A lysine at the end of a helix, with a second lysine beside it in the following loop, is the landmark of this site. The target is a helix-turn-helix transcriptional regulator from Desulfovibrionaceae, possibly a single domain of it, and the binder was a 122-residue nanobody. All structures and binding outcomes described here came from computation, and none was measured.

Target sequence: MFKSNIKKIMNEKKVTIRDAVEVSGLSSATIHKLRDDEGIAECRLSTLAKIGSALGVKTKRLYDEVEDRMVEKE

Starting nanobody: QVQLVESGGGSVQAGGSLRLSCAASGSISRFSRIGWYRQAPGKQRELVAAITSEDGTSYADFVKGRFTISRDNAKNTVYLQMNSLKPEDTAVYYCKATLESGSSSGGDYDYWGQGTQVTVSS

A model of the two together, with the target as the first chain:
Amino acid sequence: MFKSNIKKIMNEKKVTIRDAVEVSGLSSATIHKLRDDEGIAECRLSTLAKIGSALGVKTKRLYDEVEDRMVEKE
Amino acid sequence: QVQLVESGGGSVQAGGSLRLSCAASGSISRFSRIGWYRQAPGKQRELVAAITSEDGTSYADFVKGRFTISRDNAKNTVYLQMNSLKPEDTAVYYCKATLESGSSSGGDYDYWGQGTQVTVSS
Repeated sequence: MFKSNIKKIMNEKKVTIRDAVEVSGLSSATIHKLRDDEGIAECRLSTLAKIGSALGVKTKRLYDEVEDRMVEKE
Repeated sequence: QVQLVESGGGSVQAGGSLRLSCAASGSISRFSRIGWYRQAPGKQRELVAAITSEDGTSYADFVKGRFTISRDNAKNTVYLQMNSLKPEDTAVYYCKATLESGSSSGGDYDYWGQGTQVTVSS
């Protein structure tokens, strides 16, 4: 299972959706998908590299691999 | 209409320092974010540093404490102090400012400076 860190990193790096669109060339719809765990799990690495540049981070920071059911306690 | 004027670029040897300035027409407190981006030939534009109207700062991971963003509201200027420069820092550096619209129609405005060249020789 993959967890998206993109929303968190956008807040930390002070990058808005509009900033990310303008710098990465990705659509706003794509960026919204990447901010969700399911969306990031299904994307190409080349797509992650583009938003990684806009956020000033390496691709590996954009996600974490987590074990199933460890986050299901809610 | 908003104008951003960048200055302070130039050539330095590796290990050197430069201070970039981004002077805005009007009060910089009207901008929700001001950031520095850079682009080397053949590469994507990438974030370097950003500062918010509340003085929150952020940096790209490659900065690793070498650069410091700051602002001076009285001078309507944002600075990027760049220390310990490396050849890979060679790029055109752009100032970008986001003016938050007071309208609910979603009329945020982004303004870019013309860019200033930074060249770091080995």

Residues are numbered sequentially along each chain, without an antibody numbering scheme. In the starting model, the target's Lys13 was held by the binder's Ser58, Tyr59 and Asp61. The target's acidic Asp19 and Glu22 faced the binder's Lys96, while framework residues lay against target Val23, Lys50 and Ser53. Each variant was built from, and compared with, the best design so far, called the reference.

For S58R, the predicted binding verdict was strongly unfavorable. Ser58, in CDR2, had rested against the target's Lys13 and hydrogen-bonded to its backbone. With arginine, no reliable complex could be modelled. A long, positive side chain was probably ill suited to a close approach beside target Lys13 and Lys14.

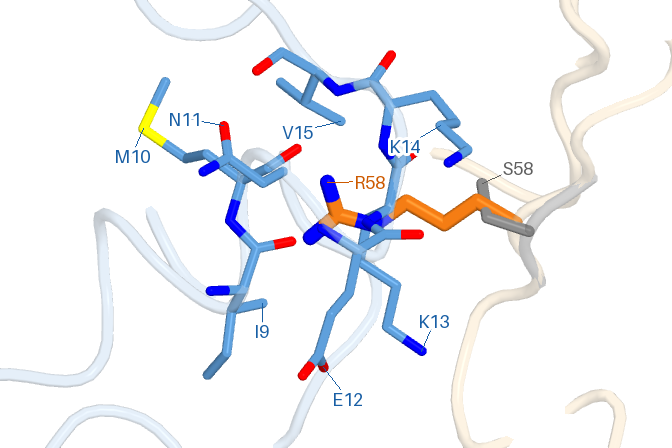
S58R near target Lys13 and Lys14, with the old side chain in gray, the new one in orange and target residues in blue. The close-ups each come from a single predicted structure, whose polar contacts are dashed; the text follows the consensus of the predictions, so the two can differ.

R33E+D108S+D110W greatly weakened predicted binding. Arg33, in CDR1, had formed a salt bridge with the target's Asp19. In CDR3, Asp110 had paired with target Arg18, which Asp108 only grazed. The variant found no dependable binding position. Placing glutamate opposite Asp19 may have caused repulsion, but the three effects could not be separated.

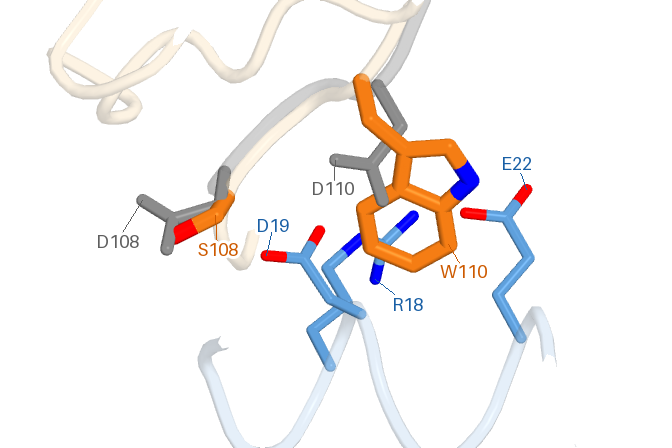
D110W and D108S near target Arg18, Asp19 and Glu22.

The R33Q variant's affinity appeared, by prediction, far lower than that of the reference. Arginine had lain against the target's Thr16 while pairing with Asp19. Glutamine is polar but shorter and uncharged, and its complex could not be placed with confidence. Polarity alone seemed insufficient here.

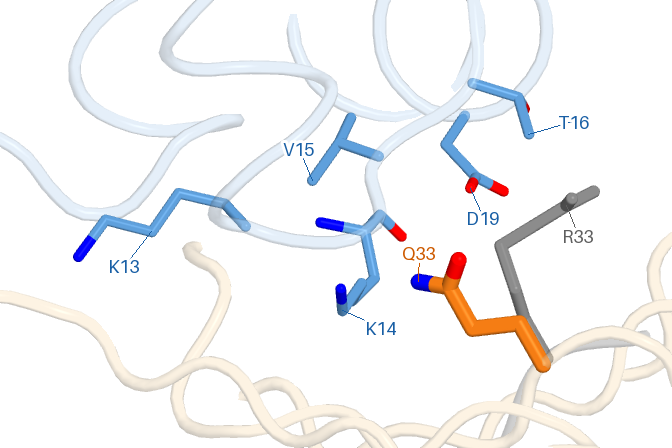
R33Q near target Thr16 and Asp19.

R33Y was a large loss for predicted binding. Tyrosine offered a broad ring and a hydroxyl, but could not reproduce the salt bridge to the target's Asp19. No trustworthy model of the complex emerged, and the starting design remained the reference.

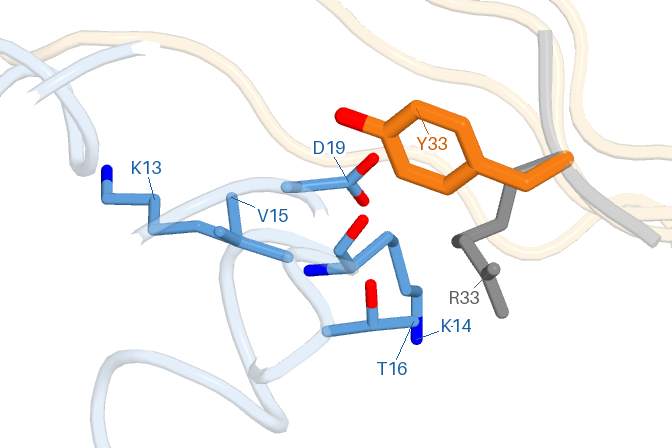
R33Y near target Val15, Thr16 and Asp19.

For D110S, the computed verdict was favorable. Asp110 had paired with the target's Arg18, but at the cost of sitting near the like charges of Asp19 and Glu22. Serine gave up the salt bridge and hydrogen-bonded to Glu22, while the binder's Trp112 lost its own bond to that residue. Binder Thr98 gained a hydrogen bond to target Asp19, and Arg33 gained contact with target Val15. Relief of repulsion probably outweighed the lost ion pair. This variant became the reference.

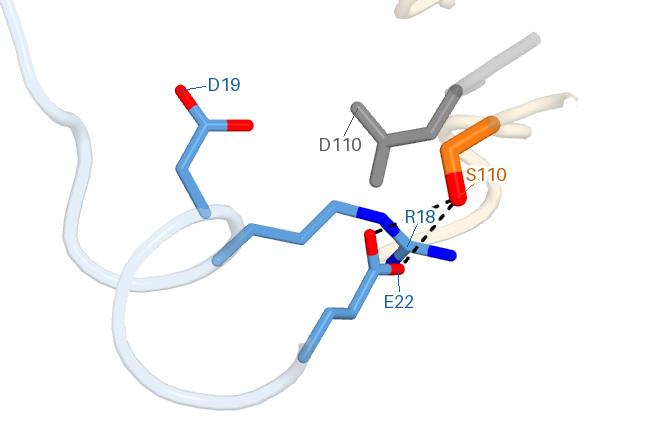
D110S near target Arg18, Asp19 and Glu22.

R33Y, now made alongside Ser110, sharply weakened modelled binding. In this reference, Arg33 hydrogen-bonded to the backbone of the target's Lys14, lay against Val15 and kept its salt bridge to Asp19. Tyrosine again left the complex unresolved, suggesting that the mismatch did not depend on Asp110.

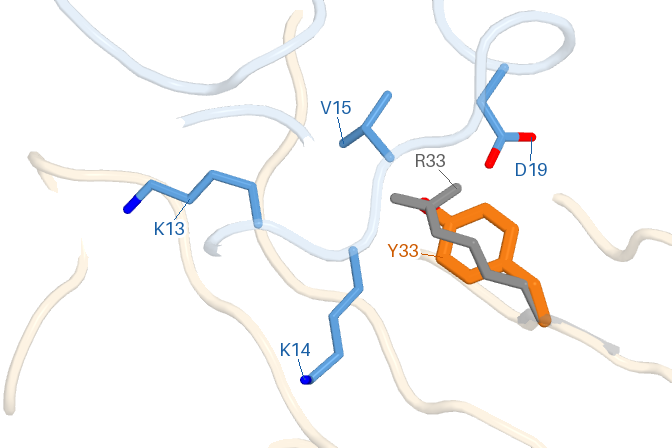
R33Y near target Lys14, Val15 and Asp19.

The S58Y variant's predicted affinity appeared lower than that of the reference. The ring leaned on the target's Glu12, Lys13 and Lys14, but serine's hydrogen bond to the Lys13 backbone was gone. Together with the arginine result, this suggested that a short hydrogen-bond donor served the position better than a larger side chain.

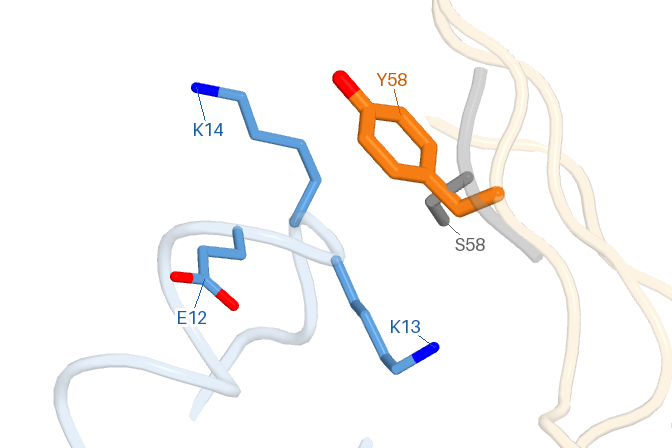
S58Y near target Glu12, Lys13 and Lys14.

Y109G was a gain for predicted binding. Tyr109, in CDR3, had only brushed the target's Arg18, and glycine did the same, so the contacts did not explain the result. Greater backbone freedom may have helped the loop settle. The replacement joined D110S in the reference.

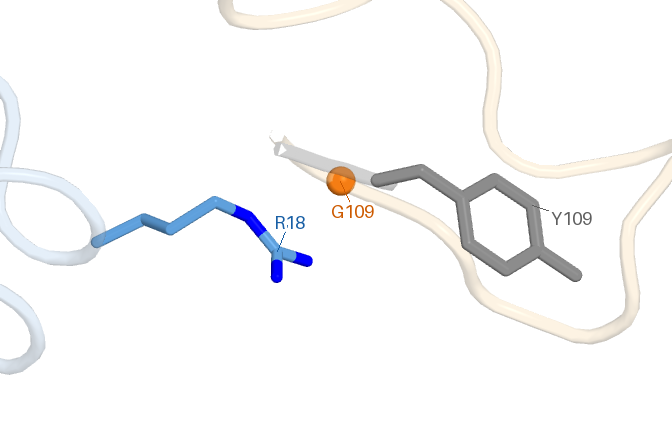
Y109G near target Arg18.

For T57W, the modelled verdict was strongly unfavorable. Threonine and tryptophan at this CDR2 position both made only glancing contact with the target's Lys14. Elsewhere, close contact was lost between binder Arg33 and target Asp19, binder Ser58 and target Lys14, and binder Asp61 and target Arg61. The bulky ring seemingly disturbed the fit without adding a useful surface.

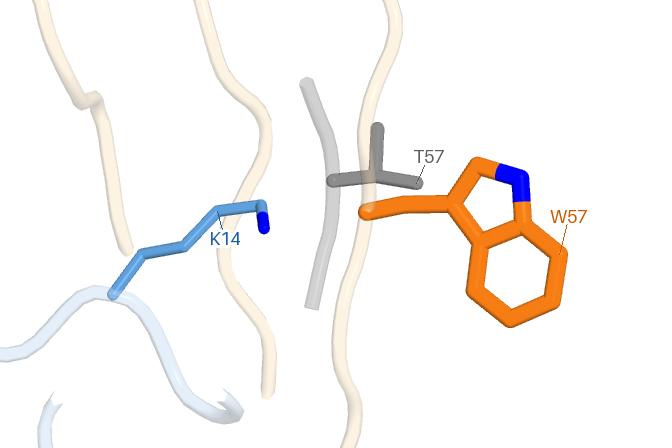
T57W near target Lys14.

G107A had essentially no effect on predicted binding. Gly107, in CDR3, had skimmed the target's Arg18, and alanine made no lasting contact with the target. The position appeared peripheral, and the reference kept glycine.

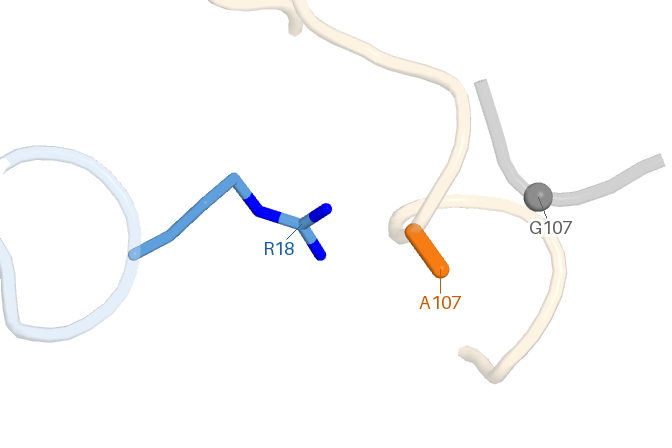
G107A near target Arg18.

The T98V variant's computed affinity appeared lower than that of the reference. Thr98, in CDR3, had hydrogen-bonded to the target's Asp19, which valine scarcely reached. The binder's Gln44 also lost contact with target Lys50. Valine is nearly the same shape as threonine but has a methyl in place of the hydroxyl, so the comparison pointed to the value of that hydrogen bond.

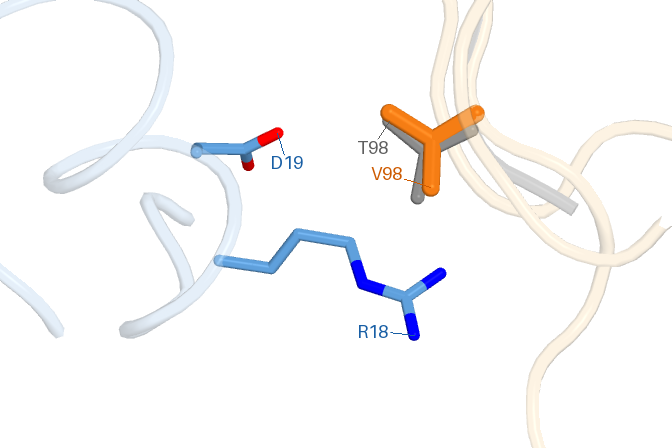
T98V near target Arg18 and Asp19.

G56Y was a large loss for predicted binding. The binder's Gly56, in CDR2, had been at the fringe of the target's Lys14. Tyrosine settled against that lysine, but binder Ser58 lost its contact with it. The loop may have needed glycine's small size or flexibility more than it needed the added contact.

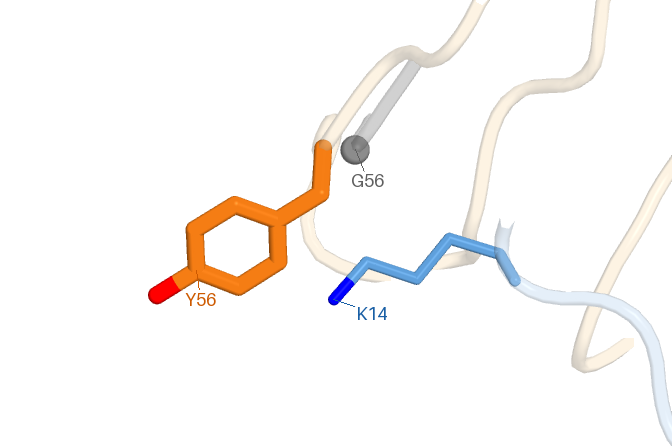
G56Y near target Lys14.

For S110Y, the predicted verdict was unfavorable. In place of serine's hydrogen bond to the target's Glu22, tyrosine bonded to the Arg18 backbone and rested on Arg18 and Glu22. Binder Trp112 regained its bond to Glu22, but binder Lys96 lost its salt bridge to that residue. The ring probably displaced a more valuable interaction than those it brought.

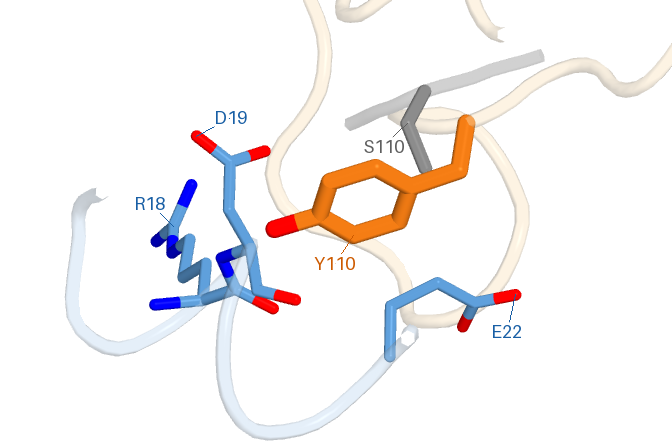
S110Y near target Arg18, Asp19 and Glu22.

R33L+Y59F+S110A severely weakened computed binding. Leucine could not supply Arg33's polar links to the target's Lys14 and Asp19, and alanine lacked the hydroxyl that bound target Glu22. Tyr59, in CDR2, had bound target Lys13 through its own backbone, which phenylalanine could in principle also do. No credible complex was obtained, and no single replacement could be blamed.

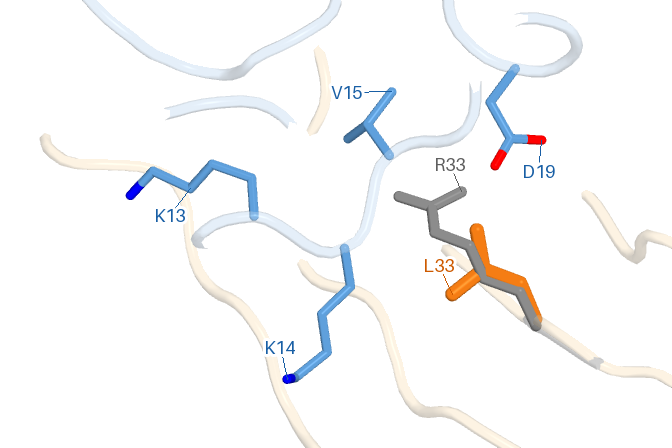
R33L near target Lys14, Val15 and Asp19.

The R33H+Y59Q+D108Q variant's affinity appeared, by prediction, higher than that of the reference. His33 lay against the target's Lys14 and Thr16, without arginine's salt bridge to Asp19 or its hydrogen bond to the Lys14 backbone. Gln59 preserved the main-chain bond to target Lys13, and position 108 had no stable target contact before or after. Binder Leu47 gained contacts with target Lys13 and Val15. The salt bridge from position 33 thus seemed dispensable in this setting, although the gain could not be assigned to any one replacement. All three entered the reference.

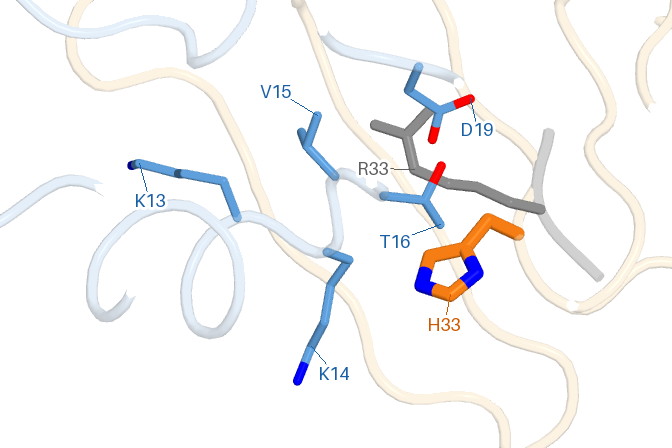
R33H near target Lys14, Thr16 and Asp19.

H33Q+G56I+S110D was a heavy loss for modelled binding. It removed the histidine ring from the target's Lys14 and Thr16, added bulk beside Lys14, and returned an acid to the neighborhood of target Glu22. The complex could not be positioned reliably. Each replacement resembled an earlier unfavorable choice, but their shares were unknown.

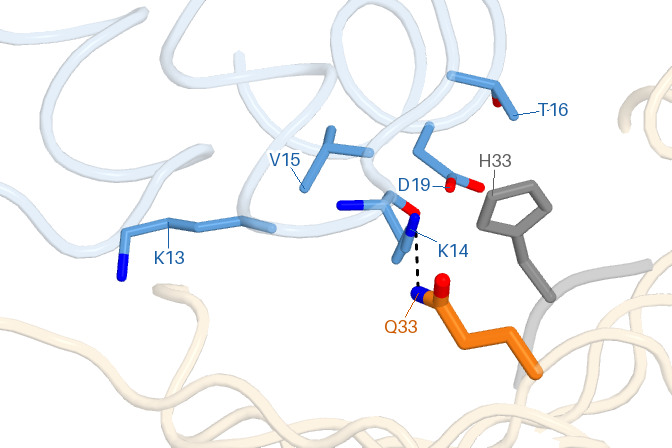
H33Q near target Lys14, Thr16 and Asp19.

For S110E, the computed verdict was strongly unfavorable. Serine's hydroxyl had bound the target's Glu22, whereas glutamate gave no convincing bound arrangement. This single replacement supported the inference from D110S that negative charge fitted poorly beside target Asp19 and Glu22, despite the nearby Arg18.

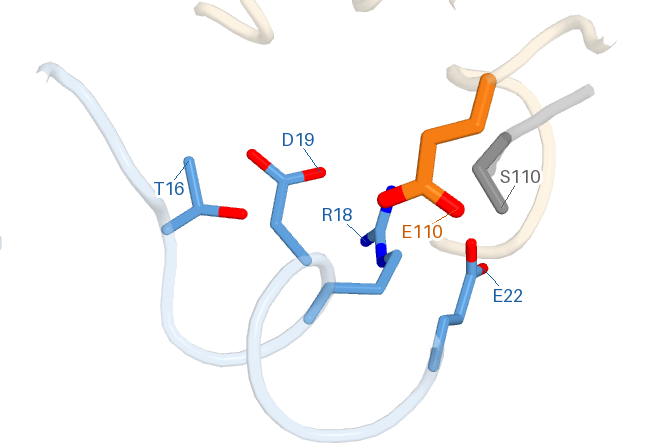
S110E near target Arg18, Asp19 and Glu22.

A50V+G109T+S110T greatly weakened predicted binding. Binder Ala50, in CDR2, had lightly touched the target's Lys13 and Lys14, Gly109 had grazed target Arg18, and Ser110 had bound target Glu22. The variant's placement was uncertain, even though threonine kept a hydroxyl at position 110. All three new side chains were beta-branched and may have crowded the interface or stiffened the loops, but none was tested alone.

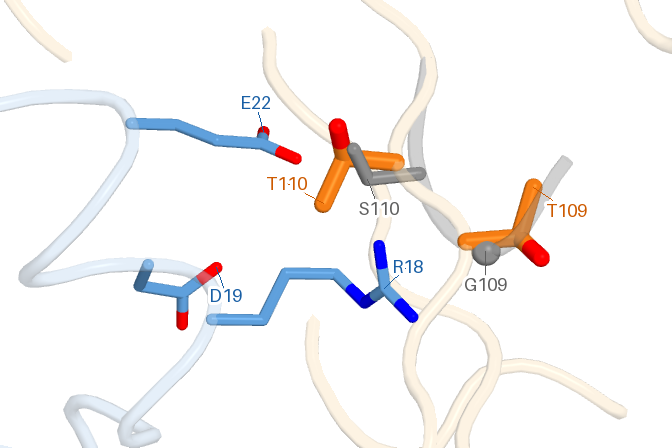
S110T and G109T near target Arg18, Asp19 and Glu22.

The T57S+K96N+T98L variant's predicted affinity appeared far below that of the reference. Thr57 had been marginal to the target's Lys14, but Lys96 had formed salt bridges with target Asp19 and Glu22, and Thr98 had hydrogen-bonded to Asp19. No well-defined complex was found. Removing both the charge and the hydroxyl facing that acidic patch was a plausible cause, though not an isolated one.

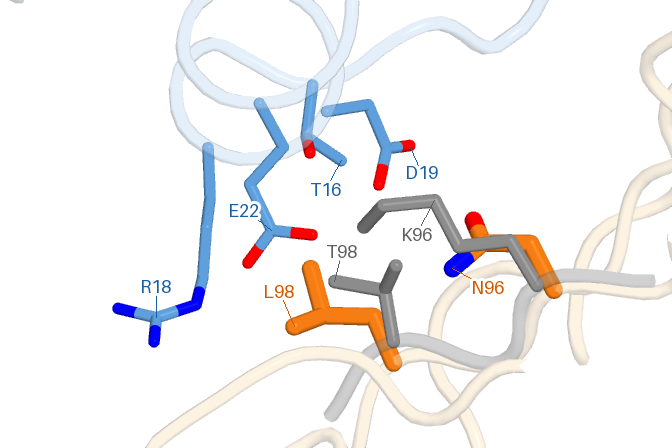
T98L and K96N near target Arg18, Asp19 and Glu22.

The best design overall carried R33H+Y59Q+D108Q+Y109G+D110S. It was predicted to bind far better than the starting nanobody, and its interface was modelled with confidence.

Final nanobody: QVQLVESGGGSVQAGGSLRLSCAASGSISRFSHIGWYRQAPGKQRELVAAITSEDGTSQADFVKGRFTISRDNAKNTVYLQMNSLKPEDTAVYYCKATLESGSSSGGQGSYWGQGTQVTVSS

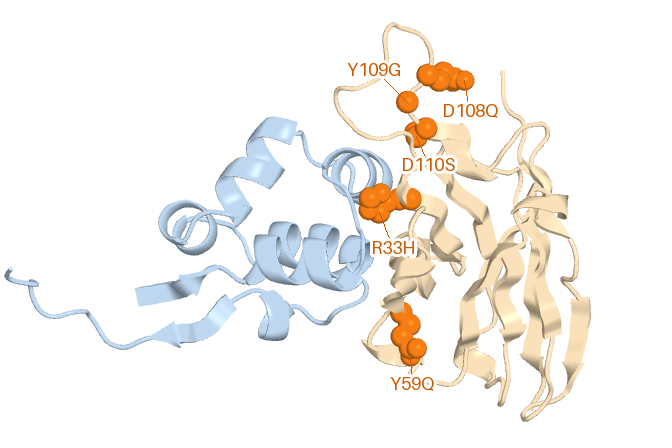
The whole final complex, with the target in pale blue, the binder in pale orange and the side chains that differ from the start as orange spheres.

The predictions favored a binder that met the target's Asp19 and Glu22 with a positive charge, binder Lys96, supported by small hydroxyl side chains at Thr98 and Ser110. They disfavored an acid or a tyrosine at position 110, and a nonpolar side chain at 98. Glycine was preferred to tyrosine at binder position 109.

Around the target's Lys13 and Lys14, the models favored a compact CDR2, with Ser58 bonding to the Lys13 backbone and no bulky side chain at binder positions 56 to 58. Position 59 acted through its main chain. Position 33 accommodated arginine, or histidine with its accompanying replacements, whereas glutamine and tyrosine fared poorly.

The framework carried the rest of the modelled interface. Binder Asp61 supplied an acid for target Lys13 and Arg61, Leu47 a nonpolar surface for target Val15 and Leu55, and Tyr37 and Trp112 aromatic rings for target Val23. These positions were never varied, so their importance was inferred from contacts alone. Throughout, the predictions favored matched charge and well-placed hydrogen bonds over added bulk.